A glutamate on a helix of the target, cradled by the backbone of a binder loop, was the most distinctive residue of this site. The target was a diguanylate cyclase from Erysipelotrichales, and the binder was a nanobody. All structures and binding effects were computed from a model, not measured.

Target sequence: MCLITLQDHSKFESDKEKNKQYMEKVMHKIQASLCNGLRIGDIVSRFSVNQFVVLLPTCNYENAVLAIDRVLRKVRYSLNSTNFTIEISMEEVTPKE

Starting nanobody: QVQLVESVGGLVQPGDSLRLSCAASGPTFSRLSMAWFRQVPGKEREFVSHILRGGAALYADSVEGRFTISRDSAKRTVYLQMNTLAPEDTAAYYCAAIPGKHYSTSPRSPYLSWGQGTLVTVSS

Modelled complex:
């Protein structure tokens, strides 16, 4: 199971607040790209204001990352001049350390 | 911590190939993802390539088809094979390590460790 995070790297919290409408527009682009580019039977769920959970039932994590990266390529390019990045991580229980 | 040491870079001509290596110290190599970034003076580090701990490789569009990332767990080393080099590839190249469950193209992500960088110059 993959967690997709739209990360705002802005230096100040006040800038992050101003960016919320733009973030929502980008989240809609991400959702549209995932829905159009993934197969029937794959699951895309909005997890938070800046996160999606994606389940590809026939893929291990590494193959899921490859598929998601390919599908989101154009959205990544639209973000190159911004403080936003799209990050992908495995959804699992964090070890105590 | 993980310490990373890049190979010596070089001065090459357009069309040449060069192979960089990044040796990692410590017992955690098999649990790491590794990435290459590059930096031109006056700019932020730019994503080049990422290899997940299981070997899946991802590339920036500007290098896809020309560069190949690979890893050798026995030698605890990540390689970047750079083919068909052009003057636009001139930069300081940095390897970076991140937990194996993460993929990011951002130099601002919390990488565990960075190499000191190695200069690759492609003459114009």

Numbering ran sequentially along each chain, not by an antibody scheme. The nanobody's CDR2 held that glutamate, target Glu62, while CDR3 paired with the target strand carrying Ile88 and Met90. Each design was built on the best so far, called the template.

The first design combined G54A+K101T. Binder Gly54 had hydrogen-bonded through its backbone to target Glu62, and binder Lys101 likewise to target Tyr61 and Met90. With the starting nanobody as the baseline, the pair raised predicted affinity, and both changes entered the template. Those bonds persisted, Thr101 also rested against Met90, and the backbone of binder Arg53 reached Glu62. The extra packing may have helped, though neither change was tested alone.

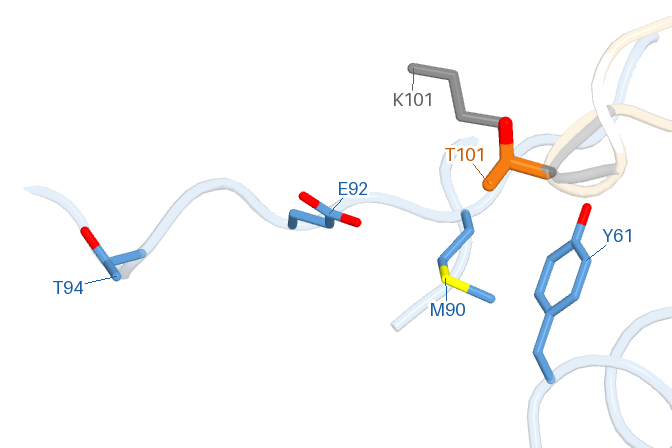
K101T near target Tyr61 and Met90, with the old side chain gray, the new one orange and target residues blue. Here and below, any dashes link polar atoms that lie close in one sampled model; only those that persist from model to model count as bonds in the text.

In R53N+Y103N, the binder's Arg53 had a backbone bond to target Glu62, while its Tyr103 lay against target Val65, Asp69 and Ile88 and hydrogen-bonded to Asp69. The changes were predicted to render the binder less potent than the template. Both positions kept their backbone bonds, and Asn103 bonded to target Arg76 but packed only against Val65. A small amide probably could not replace the ring's broad surface.

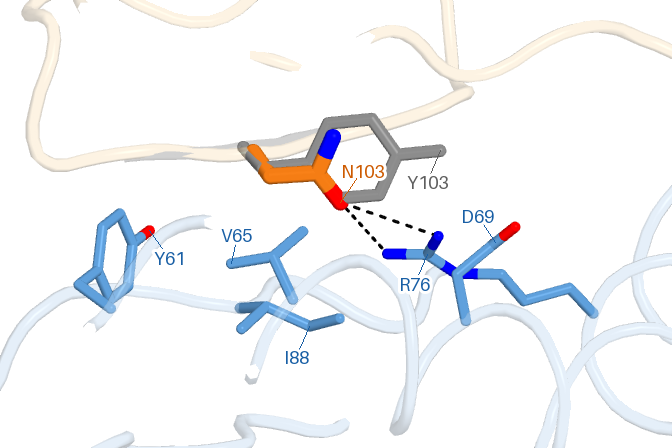
Y103N among target Val65, Asp69, Arg76 and Ile88.

A57S+S106H altered binder Ala57, which grazed target Leu66, and binder Ser106, which sat against target Thr85. In the model, this variant engaged the target less strongly than the template did. Ser57 remained peripheral, and His106 bonded to target Glu87. Despite a new salt bridge elsewhere, binder Tyr103 lost its packing against target Asp69 and binder Arg108 its bond to target Asn83, suggesting a disturbed CDR3.

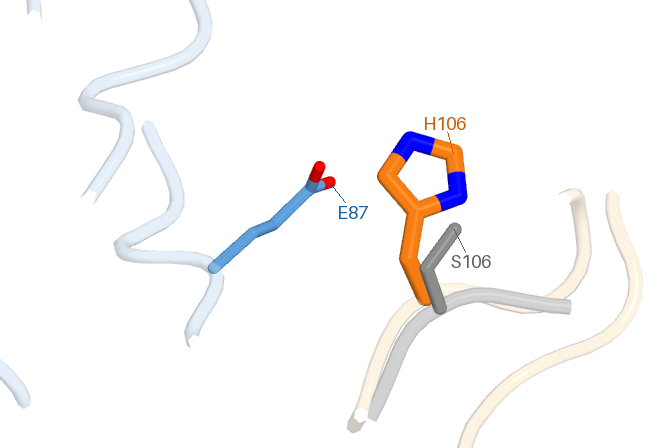
S106H beside target Glu87, with the old binder laid onto the new pose.

A54K replaced a binder alanine whose backbone bonded to target Glu62. The interface was predicted to bind about as well as before, and the template kept alanine. Lys54 preserved the bond and leaned against Glu62 without forming a salt bridge, so a nearby positive charge apparently added little.

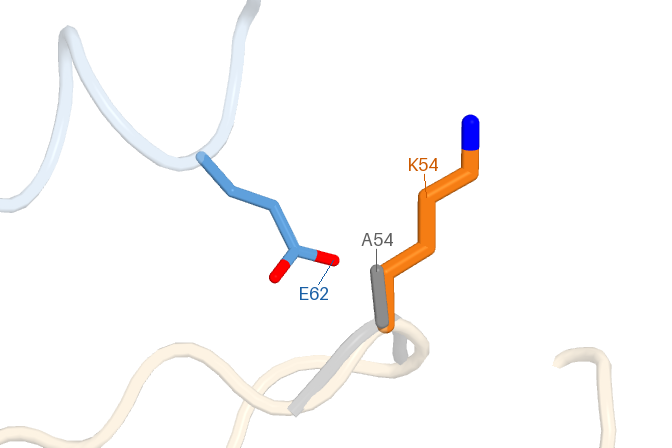
A54K beside target Glu62.

Next came R53P, at the binder arginine whose backbone also bonded to target Glu62. The binder carrying it outperformed the template in predicted binding, and the proline was carried forward. Pro53 only brushed Glu62, so the contacts did not explain the gain. Proline restricts backbone rotation and may have steadied the loop in a useful shape.

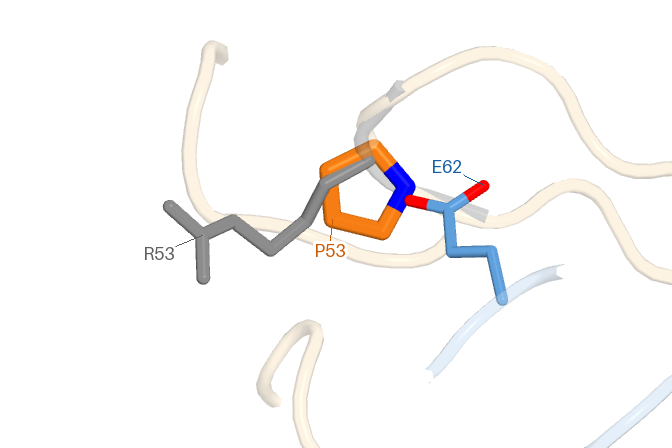
R53P near target Glu62.

Y103F+S104R removed the hydroxyl through which binder Tyr103 bonded to target Asp69, and enlarged binder Ser104, which lay against target Glu87. Incorporating both was predicted to reduce affinity sharply. No reliable pose emerged, so new contacts could not be read. The missing hydroxyl, crowding by arginine, or both could have been responsible.

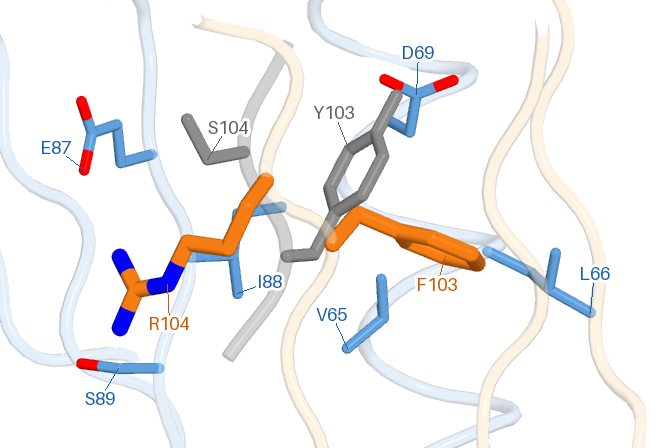
Y103F+S104R laid onto the earlier design's pose, near target Val65, Asp69, Glu87 and Ile88.

Before A56G+H102T, binder Ala56 had nestled against target Glu62 and Leu66, and binder His102 against target Ser89. Against the template, the pair greatly lowered computed affinity. Gly56 kept its backbone bond to Glu62 but lost the packing, binder Gly55 lost its own bond, and Thr102 touched target Glu87 instead. Removing the methyl group may have loosened CDR2, although the histidine's loss could also have mattered.

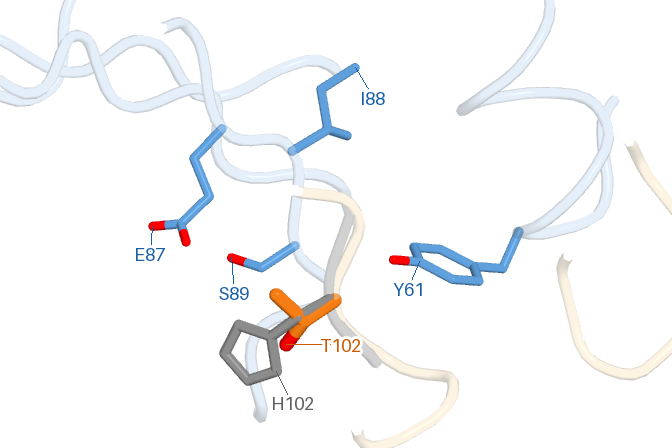
H102T near target Glu87, Ile88 and Ser89.

L52Y+A54K changed binder Leu52, which contacted target Glu62 and Val65, and binder Ala54, with its backbone bond to Glu62. Modelling suggested a binder far less potent than the template. Tyr52 now met target Tyr61, Val65 and Met90, Lys54 found no stable partner, and binder Gly55 and Thr101 lost backbone bonds. Because A54K alone had been neutral on an earlier template, the bulky tyrosine was the likelier cause.

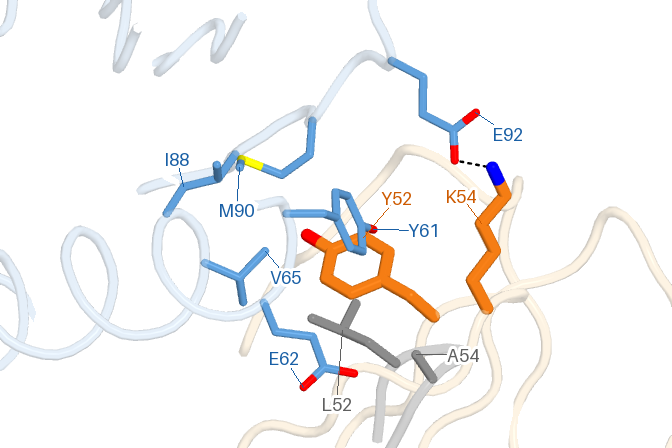
L52Y+A54K near target Tyr61, Glu62, Val65 and Met90.

G55K+R108Y involved binder Gly55, backbone-bonded to target Glu62, and binder Arg108, which lay against target His9 and bonded to its backbone. This variant was predicted to engage the target far less strongly than the template did. Lys55 scarcely reached Glu62, Tyr108 had no lasting contact, and the pose shifted so that binder Thr101 paired with target Glu92 instead of Met90. Weakening both loops' holds probably let the nanobody slide.

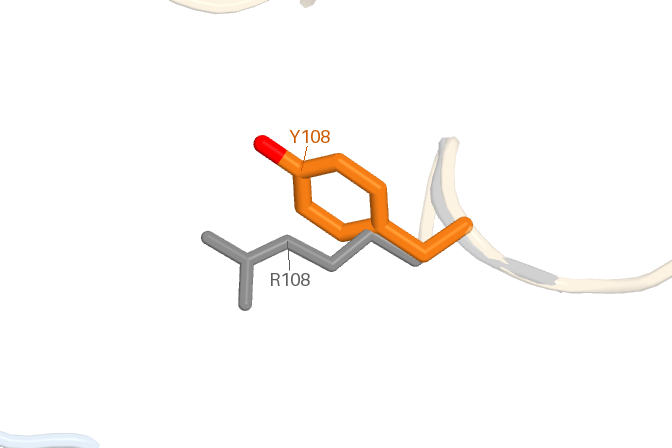
R108Y, with the old binder laid onto the new pose and no target residue close enough to draw.

P53K+S109D replaced binder Pro53, at the fringe of target Glu62, and binder Ser109, hydrogen-bonded to target Glu87. The modelled interface bound worse than the template's. Lys53 regained a backbone bond to Glu62, but Asp109 put a negative charge beside Glu87. Repulsion and the loss of proline's rigidity were both plausible costs.

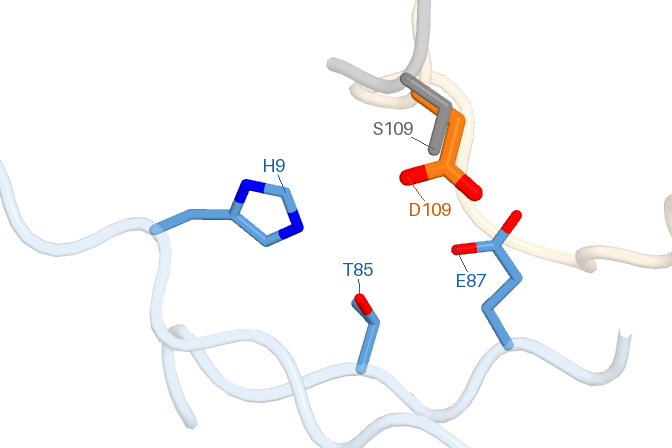
S109D near target His9, Thr85 and Glu87.

S104P changed only the binder serine resting against target Glu87. The resulting binder fell far short of the template in predicted binding, and the model could not place it with confidence. Proline lacks an amide hydrogen and constrains the chain, which may have distorted the neighbouring backbone pairing with target Ile88.

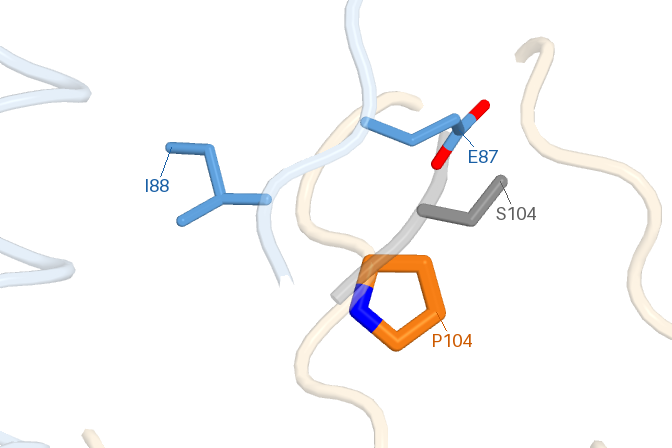
S104P beside target Glu87 and Ile88.

In T101L+S106M, binder Thr101 had bonded to target Tyr61 and Met90, and binder Ser106 had touched target His9 and Thr85. Incorporating the pair cut expected affinity steeply. There was no dependable pose to inspect, but one or both larger side chains may have crowded CDR3 off the target.

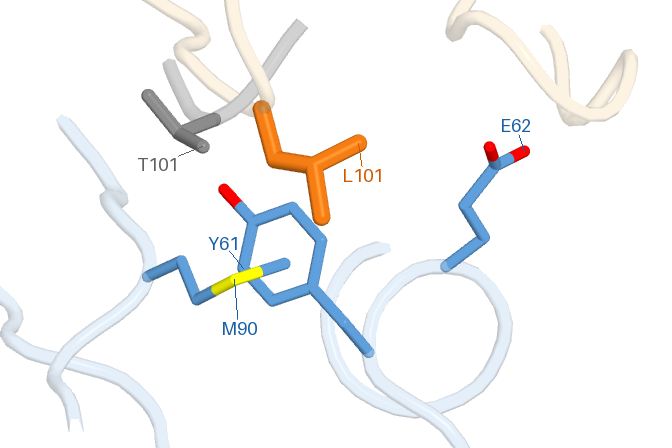
T101L laid onto the earlier design's pose, near target Tyr61, Glu62 and Met90.

G55A added a methyl group to the binder glycine whose backbone bonded to target Glu62. It kept predicted affinity near the template's baseline and was not retained. Ala55 made only glancing contact with Glu62, suggesting that this particular bond was dispensable when the rest of the loop held.

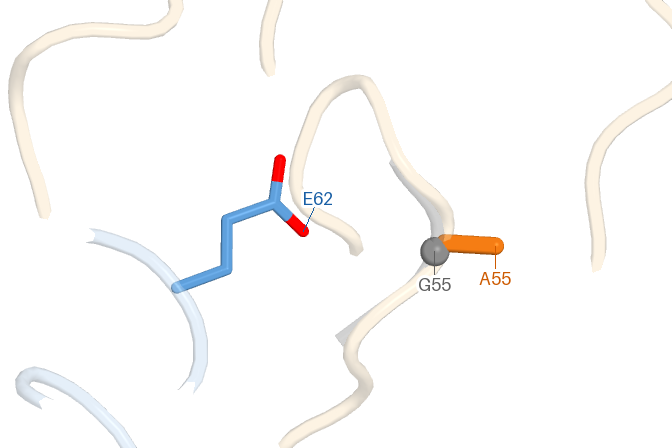
G55A beside target Glu62.

G100F+T101I altered binder Gly100, which hardly reached target Tyr61, and binder Thr101, which bonded to target Tyr61 and Met90 and packed against the latter. The changes were predicted to leave the binder much less potent than the template. Phe100 packed against and bonded to Tyr61, but Ile101 kept only its backbone pairing with Met90, and binder Ser109 lost its bond to target Glu87. The added bulk seemingly cost more than the ring supplied.

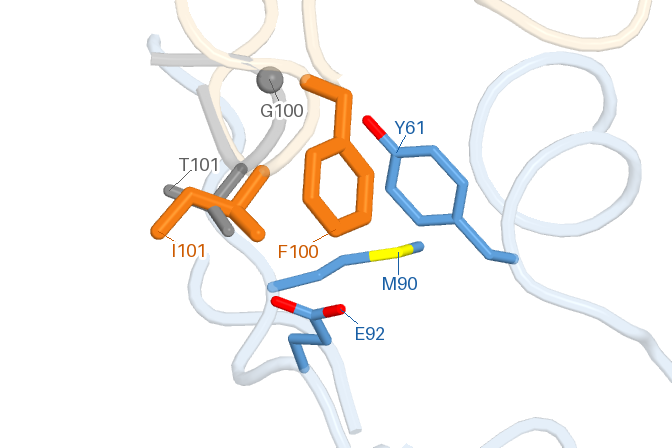
G100F+T101I near target Tyr61, Met90 and Glu92.

L58I+S104G changed binder Leu58, which spanned target Val65, Leu66 and Asp69, and binder Ser104, against target Glu87. In the model, this variant engaged the target more strongly than the template did, and both changes were kept. Ile58 packed only against Leu66, and Gly104 just skimmed target Ile86 and Glu87. These sparser contacts did not explain the gain, though glycine may have eased backbone strain.

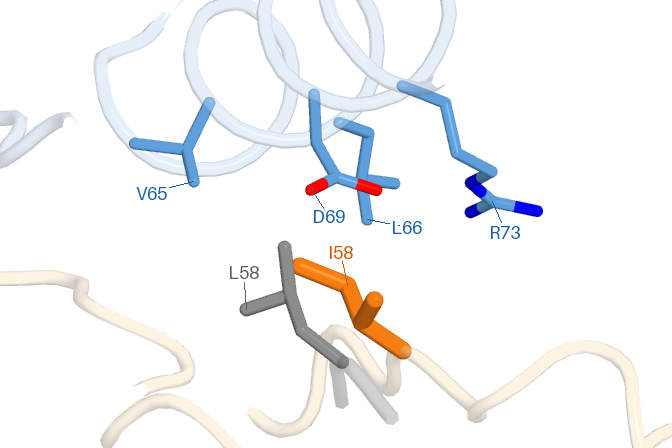
L58I near target Val65, Leu66, Asp69 and Arg73.

G55D put an acid in place of binder Gly55, a backbone partner of target Glu62. The interface was computed to bind far worse than the template's. Asp55 made no persistent contact, and binder Ala54 and Ala56 lost their bonds to Glu62. Since alanine had been tolerated here, charge repulsion was a likelier cause than the loss of glycine itself.

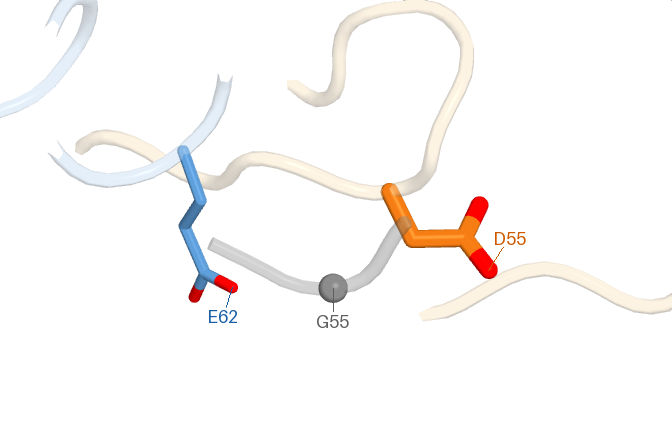
G55D near target Glu62.

The best design overall carried R53P+G54A+L58I+K101T+S104G and was predicted to bind far better than the starting nanobody, with a confidently modelled interface.

Final nanobody: QVQLVESVGGLVQPGDSLRLSCAASGPTFSRLSMAWFRQVPGKEREFVSHILPAGAAIYADSVEGRFTISRDSAKRTVYLQMNTLAPEDTAAYYCAAIPGTHYGTSPRSPYLSWGQGTLVTVSS

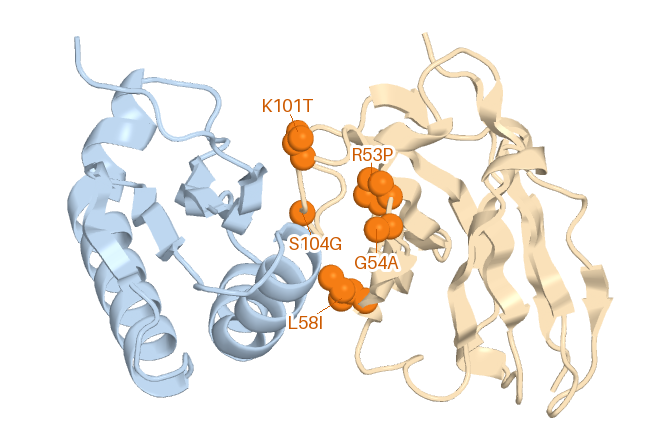
The whole final complex, with the target pale blue, the binder pale orange and side chains that differ from the start as orange spheres.

The predictions favored a CDR2 whose backbone at positions 54 to 56 cupped target Glu62, with proline at 53, glycine or alanine at 55 and alanine at 56. Aliphatic binder residues Leu52 and Ile58 covered target Val65 and Leu66, while framework Asp61 and Glu64 formed salt bridges with target Arg73.

In CDR3, they favored Thr101 and Tyr103 pairing with target Met90 and Ile88, with the tyrosine also bonding to target Asp69. Around these sat small binder residues at 100, 104 and 106, His102 against target Ser89, Arg108 against target His9, and neutral Ser109 bonded to target Glu87. The predictions argued against acids near target Glu62 or Glu87, proline at binder position 104, and added bulk at 52, 100, 101, 104 or 106, although most of these warnings came from paired changes.